The target is a bacterial plasmid stabilization system protein.

Target sequence: MHNIFYTPQAQKDLADIRDFIEKNDPEIAIKVIETIFFYINNLSLFPHIGKQSNSQLWCREIIEPTFRYRIIYEYDGTHVRVVAIFKYKNM

Starting binder sequence: HNLTKAELEQAGKDYLNILKSIVGAAKQIDDNYKNDGKEYKEVYKNFKEESLKYVSKKDLDELIDLSKKDQKKLNELMKKLVIEFVKKKIKEQ

The two are predicted to dock like this:
Amino acid sequence: MHNIFYTPQAQKDLADIRDFIEKNDPEIAIKVIETIFFYINNLSLFPHIGKQSNSQLWCREIIEPTFRYRIIYEYDGTHVRVVAIFKYKNM
Amino acid sequence: HNLTKAELEQAGKDYLNILKSIVGAAKQIDDNYKNDGKEYKEVYKNFKEESLKYVSKKDLDELIDLSKKDQKKLNELMKKLVIEFVKKKIKEQ
Repeated sequence: MHNIFYTPQAQKDLADIRDFIEKNDPEIAIKVIETIFFYINNLSLFPHIGKQSNSQLWCREIIEPTFRYRIIYEYDGTHVRVVAIFKYKNM
Repeated sequence: HNLTKAELEQAGKDYLNILKSIVGAAKQIDDNYKNDGKEYKEVYKNFKEESLKYVSKKDLDELIDLSKKDQKKLNELMKKLVIEFVKKKIKEQ
């Protein structure tokens, strides 16, 4: 199993997602964050399932299938580094 | 030597989490590779090889099939597999 690390940007993204949702529904915010963590933690067993990112050569992407969050991560053969988490592309 | 009740319970929880990860990863592969048949086949092959370290081919196929068709039956299968795993641990220890 691979260890999973979070960049400062990914940590901020999680906090921003939680804070935005919990203004209206704290129970849903908990469920969203738990669901995101579940699918990130699957990368510990299956670090290769993410598709190659169009914007970064070393980045891979999975989609959390319930709330449709995109999770960008790097995998170097040893470590998984979560880089960004978002629902819509930032243009 | 004997595993404690707490160690057997933790082993069962860990195995259940592995089963959930297998089902979750299959769903993510389907979502990620809709239009890329060659990369889908390669990624799915690697996923199956890793999954077969934890479940039989028959059980893997059933887990994936039920995850698409019937969540209640999926949960029942996962419970059955965890029970069988824990029973096997008792016999081996």

All structures and outcomes here are computed, and no experiment backs the predicted quality of any interface.

## Round 1: A25L

A25L is predicted to impair binding severely. In the starting design, A25 on the binder's first helix lies against target F46; with leucine there, the binder can no longer be placed reliably on the target. Alanine's methyl group probably lets the helix approach more closely than a bulkier side chain allows.

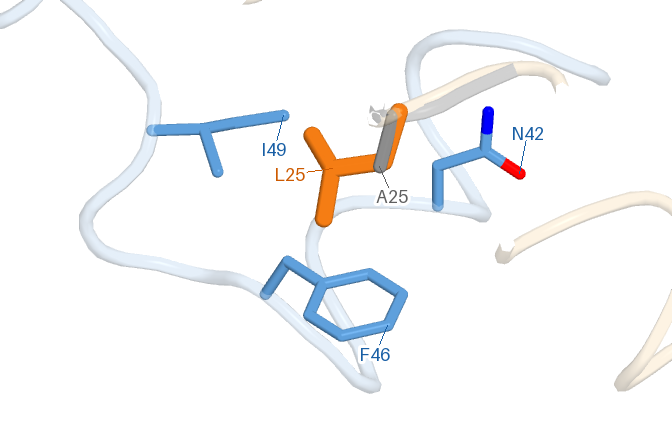
A25L laid onto the earlier design's pose near target N42, F46 and I49, with the old side chain gray, the new one orange and target residues blue. The close-ups each come from a single predicted structure, whose polar contacts are dashed; only those that persist from model to model count as bonds in the text.

## Round 2: V43W

With V43W, the modelled interaction gets much weaker. V43, on the binder's second helix, rests against target I49, whereas the tryptophan variant has no dependable bound arrangement. The large indole ring may not fit where valine does.

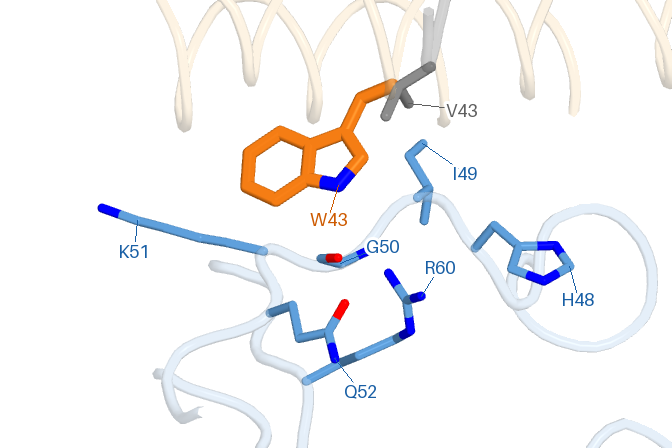
V43W beside target H48, I49, G50, K51, Q52 and R60.

## Round 3: E50Q

E50Q leaves predicted binding about the same and is not kept. Glutamate and glutamine both lean on target F46 from the binder's second helix. They share a length and shape, which suggests that the negative charge matters little here.

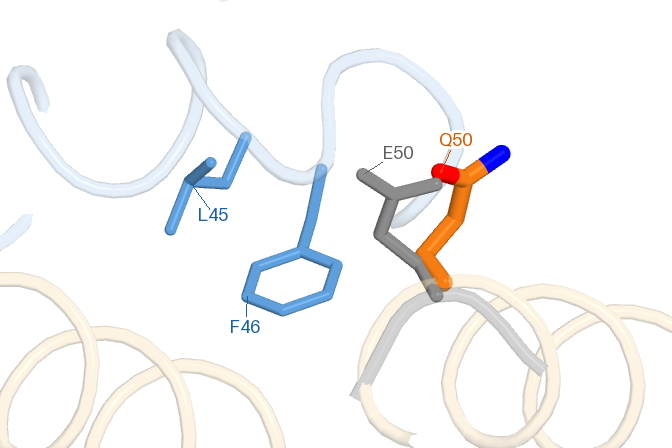
E50Q with target L45 and F46.

## Round 4: K20L

K20L makes no real difference to the modelled interaction. Leucine meets target F38 from the first helix, as the lysine does. Lysine already has a hydrocarbon stem to offer an aromatic ring, so a fully nonpolar replacement may add little. K20 stays.

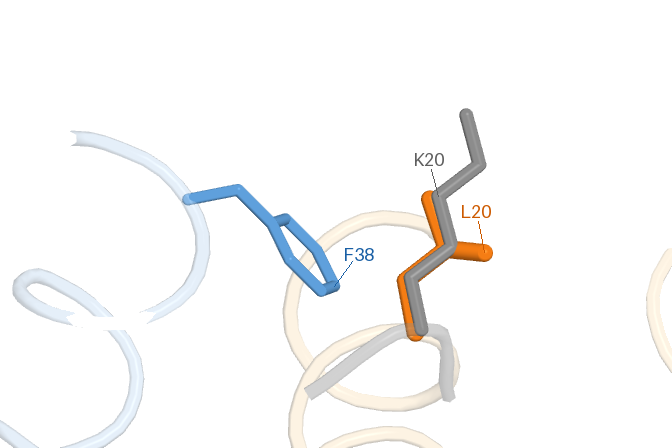
K20L next to target F38.

## Round 5: E50D

The E50D variant is predicted to bind worse. Glutamate touches target F46, but with aspartate the binder's placement becomes uncertain. Aspartate keeps the charge and is one methylene shorter, while the tolerated glutamine keeps the length. Reach therefore seems to count for more than charge.

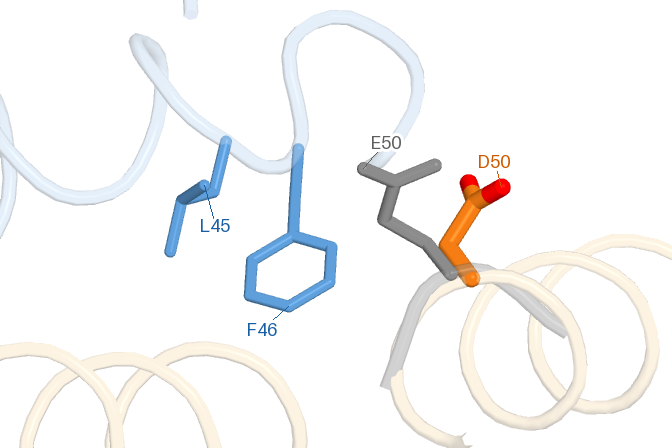
E50D laid onto the earlier design's pose, with target L45 and F46.

## Round 6: N32K

N32K is predicted to weaken binding. Binder N32 hydrogen-bonds to the backbone of target I49, E61 and I63, linking the first helix to a loop and a strand. Lysine gives up those bonds and simply lies against I63. Binder Q28 gains a bond to the I63 backbone, but that apparently cannot make up for losing a compact amide able to both donate and accept hydrogen bonds.

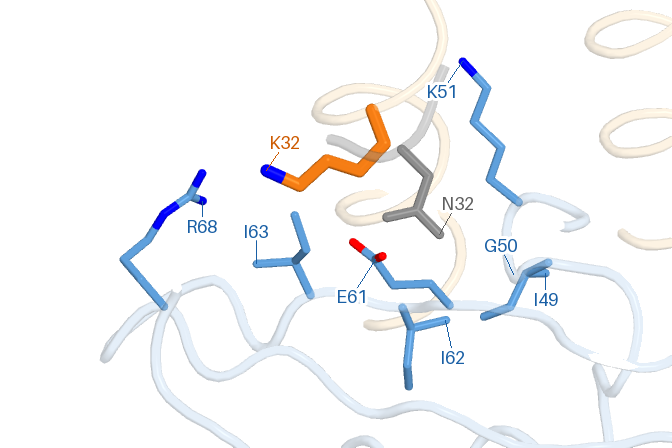
N32K among target I49, G50, K51, E61, I62, I63 and R68.

## Round 7: I18F

The modelled interaction gets weaker with I18F. On the first helix, I18 touches target M1 and L45, and phenylalanine retains only L45. Binder I22 also loses target F46, and binder Y54 loses target L45. The rigid ring seems to unsettle the surrounding nonpolar cluster.

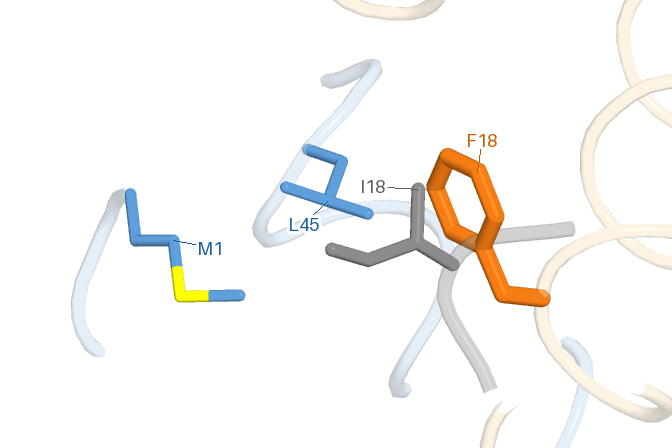
I18F with target M1 and L45.

## Round 8: S51V

S51V is predicted to impair binding. Binder S51, on the second helix, only grazes target F46, while valine makes fuller contact with it. That added contact does not explain the decline, though a branched side chain may sit awkwardly in this part of the helix.

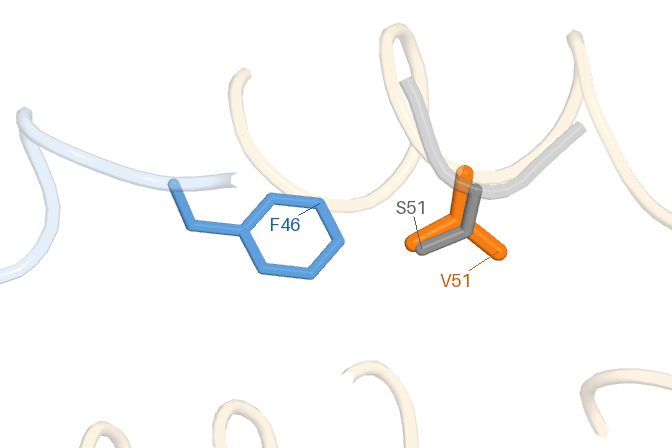
S51V beside target F46.

## Round 9: A25K

A25K is predicted to bind far worse. Alanine's contact with target F46 again gives way to a complex with no reliable arrangement. Flexible, charged lysine fares as poorly as nonpolar leucine, pointing to size as the shared problem. The starting sequence is still the best design so far.

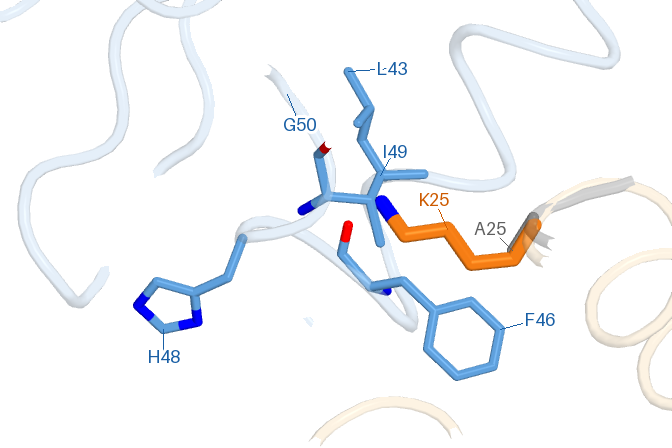
A25K laid onto the earlier design's pose, near target L43, F46, H48, I49 and G50.

## Round 10: D31Y

With D31Y, the modelled interaction gets much stronger. Binder D31, late in the first helix, forms a salt bridge with target R68. Tyrosine replaces it with a hydrogen bond to R68 and lays its ring against target I63 and P65. It plausibly suits this patch by covering nonpolar surface while still offering the arginine a polar partner.

Nearby, binder Q28 gains a hydrogen bond to the target's I63 backbone. Binder N32 settles against I63 and loses its bonds to the I49 and E61 backbone. The D31Y variant becomes the best design so far, and the next edits are made on it.

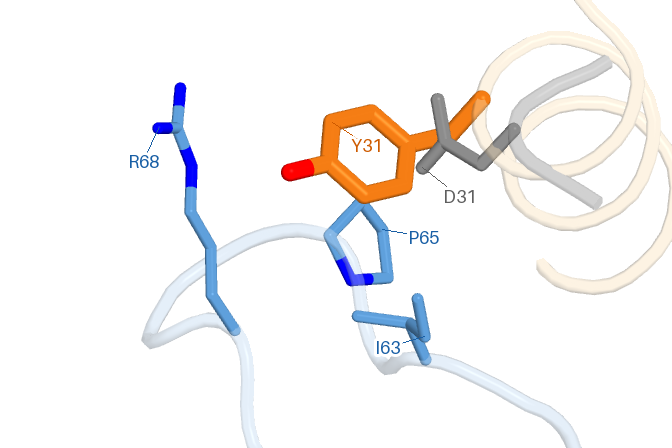
D31Y with target I63, P65 and R68.

## Round 11: S21I

S21I is predicted to weaken binding sharply. Serine, on the first helix, hydrogen-bonds to target N42. Isoleucine instead presses against target N42, L45 and F46, and binder I18 loses target M1. Despite touching more of the target, the larger side chain may crowd the helix out of position, and it offers N42 no hydrogen bond.

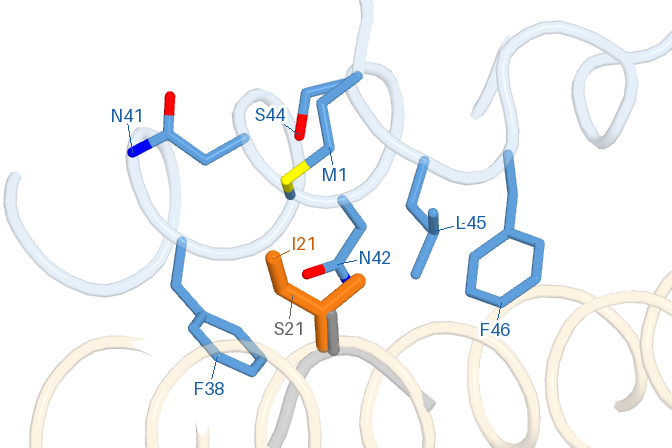
S21I among target M1, F38, N41, N42, S44, L45 and F46.

## Round 12: A25H

A25H is predicted to bind much worse than the best design so far. Where alanine fits against target F46, histidine leaves the binder without a trustworthy placement. Branched, long and aromatic replacements have now all fared badly, so lack of room is the simplest explanation.

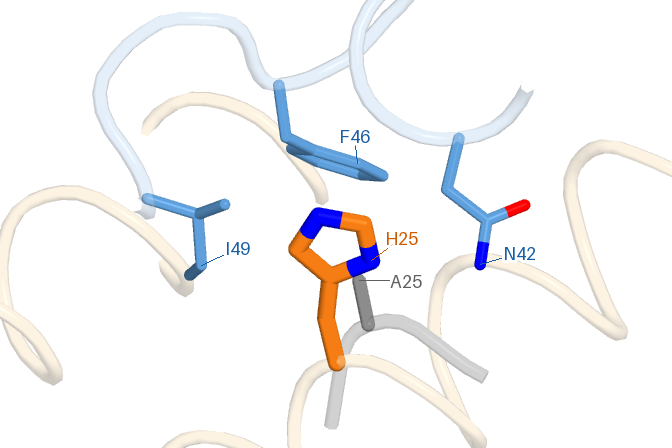
A25H near target N42, F46 and I49.

## Round 13: K20E

Predicted binding is essentially unchanged by K20E. Lysine lies against target F38, and glutamate only brushes it. Since neither this charge reversal nor the earlier leucine shifts the outcome, the contact appears to contribute little. The edit is not kept.

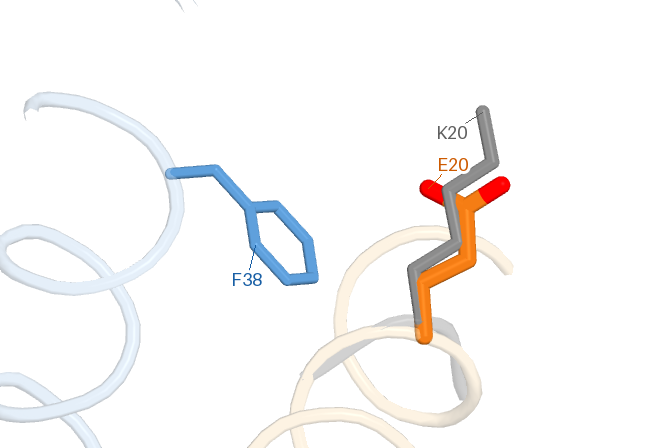
K20E next to target F38.

## Round 14: E49K

The modelled interaction holds steady with E49K. At this position on the binder's second helix, neither glutamate nor lysine has a lasting contact with the target, which probably explains why the charge can flip without effect. E49 stays.

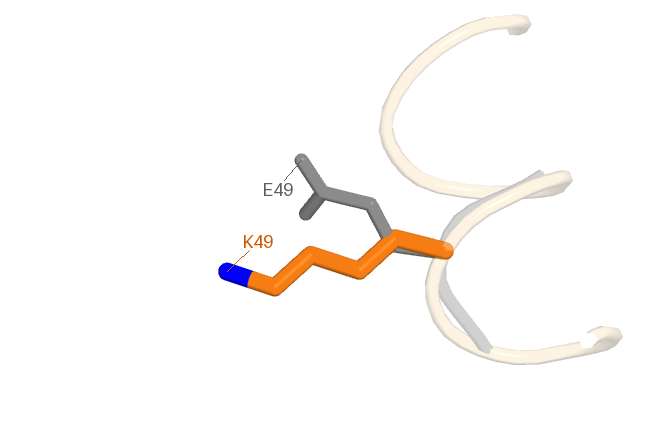
E49K, with no target residue close enough to be drawn.

## Round 15: Y31H

Y31H is predicted to impair binding greatly. Histidine still touches target I63 and P65 but lacks tyrosine's hydrogen bond to target R68. Binder K27 also loses target P65, and binder N32 no longer rests against I63. A ring alone seems insufficient, perhaps because the shorter histidine cannot reach the arginine.

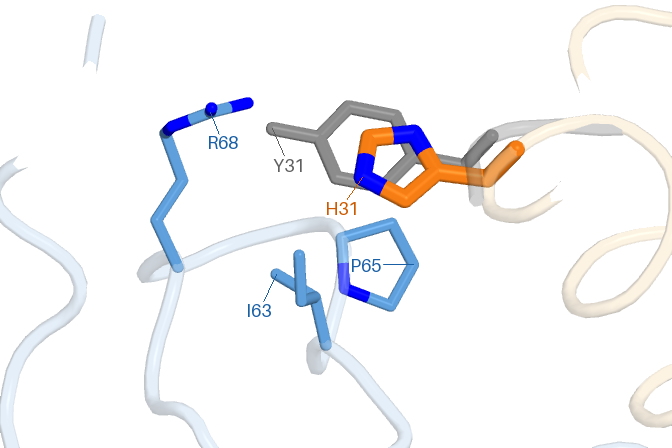
Y31H with target I63, P65 and R68.

## Round 16: Y31E

Y31E is predicted to bind worse. Glutamate forms a salt bridge with target R68, as the original aspartate does, but gives up tyrosine's contacts with target I63 and P65. Binder Q28 loses target I62, and binder N32 no longer lies against I63. The decline is smaller than with histidine, which suggests that engaging R68 matters and that tyrosine's advantage lies in covering the nonpolar patch as well.

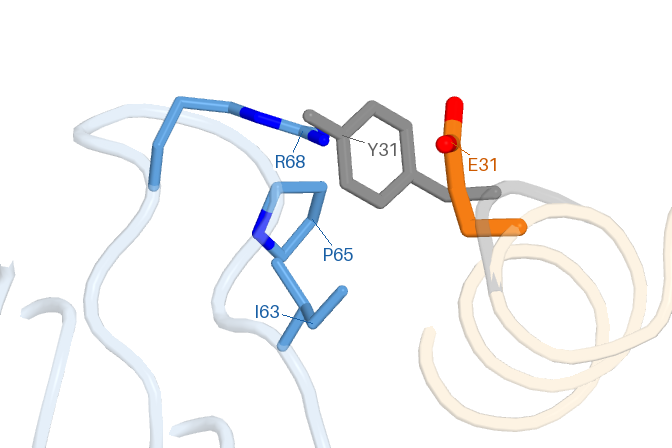
Y31E with target I63, P65 and R68.

## Round 17: Q28L

Q28L is predicted to improve binding. Glutamine, on the first helix, touches target Y39, I49 and I62 and hydrogen-bonds to the target's I63 backbone. Leucine gives up that bond, keeps the other contacts and adds target N42. These surroundings are mostly nonpolar and likely suit leucine better than an amide.

Target N42 now hydrogen-bonds to the backbone of binder A25 instead of to binder S21. Binder K27 loses target P65, and binder V43 slips away from target I49. Q28L is carried forward with D31Y as the best design so far.

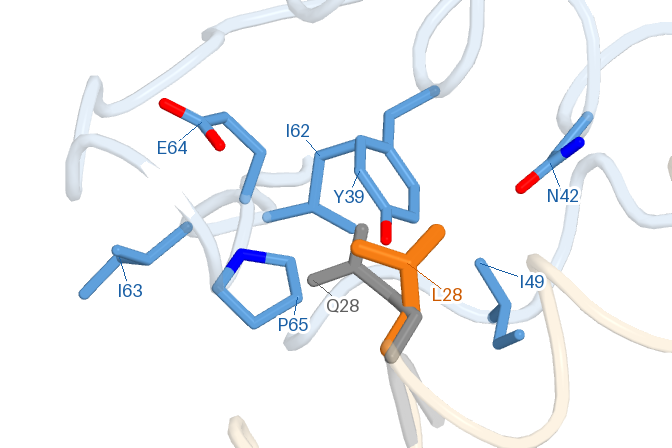
Q28L among target Y39, N42, I49, I62, I63, E64 and P65.

## Round 18: V43A

V43A has no appreciable effect on predicted binding and is not kept. Valine by now only skims target I49, and alanine has no lasting target contact, while binder K20 regains target F38. Set beside the earlier tryptophan result, this suggests a position that can shrink but cannot take much bulk.

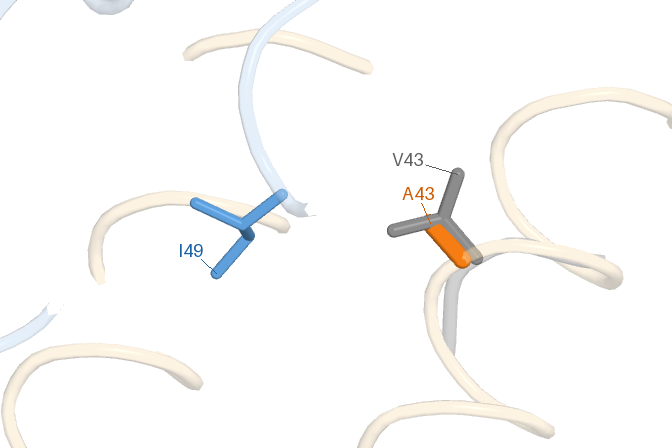
V43A beside target I49.

## What the predictions favor

The best design overall carries D31Y and Q28L. It is predicted to bind far better than the starting design, and its interface is modelled with confidence.

Final binder sequence: HNLTKAELEQAGKDYLNILKSIVGAAKLIDYNYKNDGKEYKEVYKNFKEESLKYVSKKDLDELIDLSKKDQKKLNELMKKLVIEFVKKKIKEQ

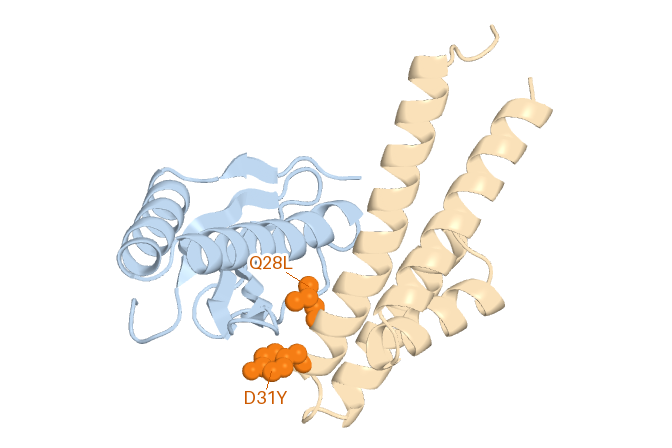
The whole final complex, with the target pale blue, the binder pale orange and the side chains that differ from the start as orange spheres.

The predictions favor a first helix that combines nonpolar contact with well-placed hydrogen bonds. At binder position 31 they favor tyrosine, which covers target I63 and P65 and bonds to R68; histidine and the acidic residues each do only part of that job. At position 28 they favor leucine, set among target Y39, N42, I49 and I62. Position 32 does better with asparagine, which bonds to the target's backbone, than with lysine. Binder I29 and Y33 also meet target I49, with Y33 reaching K51, though neither is tested by an edit.

Around target L45 and F46, the predictions favor a close fit over added bulk. That means alanine at binder position 25, serine at 21 and 51, isoleucine at 18, and a side chain as long as glutamate or glutamine at 50. Binder I22, F47 and Y54 complete this nonpolar cluster and are likewise untested. Positions 20 and 49 tolerate charge reversal, and 43 tolerates alanine.

The changes to avoid are larger side chains at binder positions 18, 21, 25, 43 and 51, a shorter one at 50, and the loss of Y31 or N32. As S21I and S51V show, more contact with the target does not by itself bring stronger predicted binding.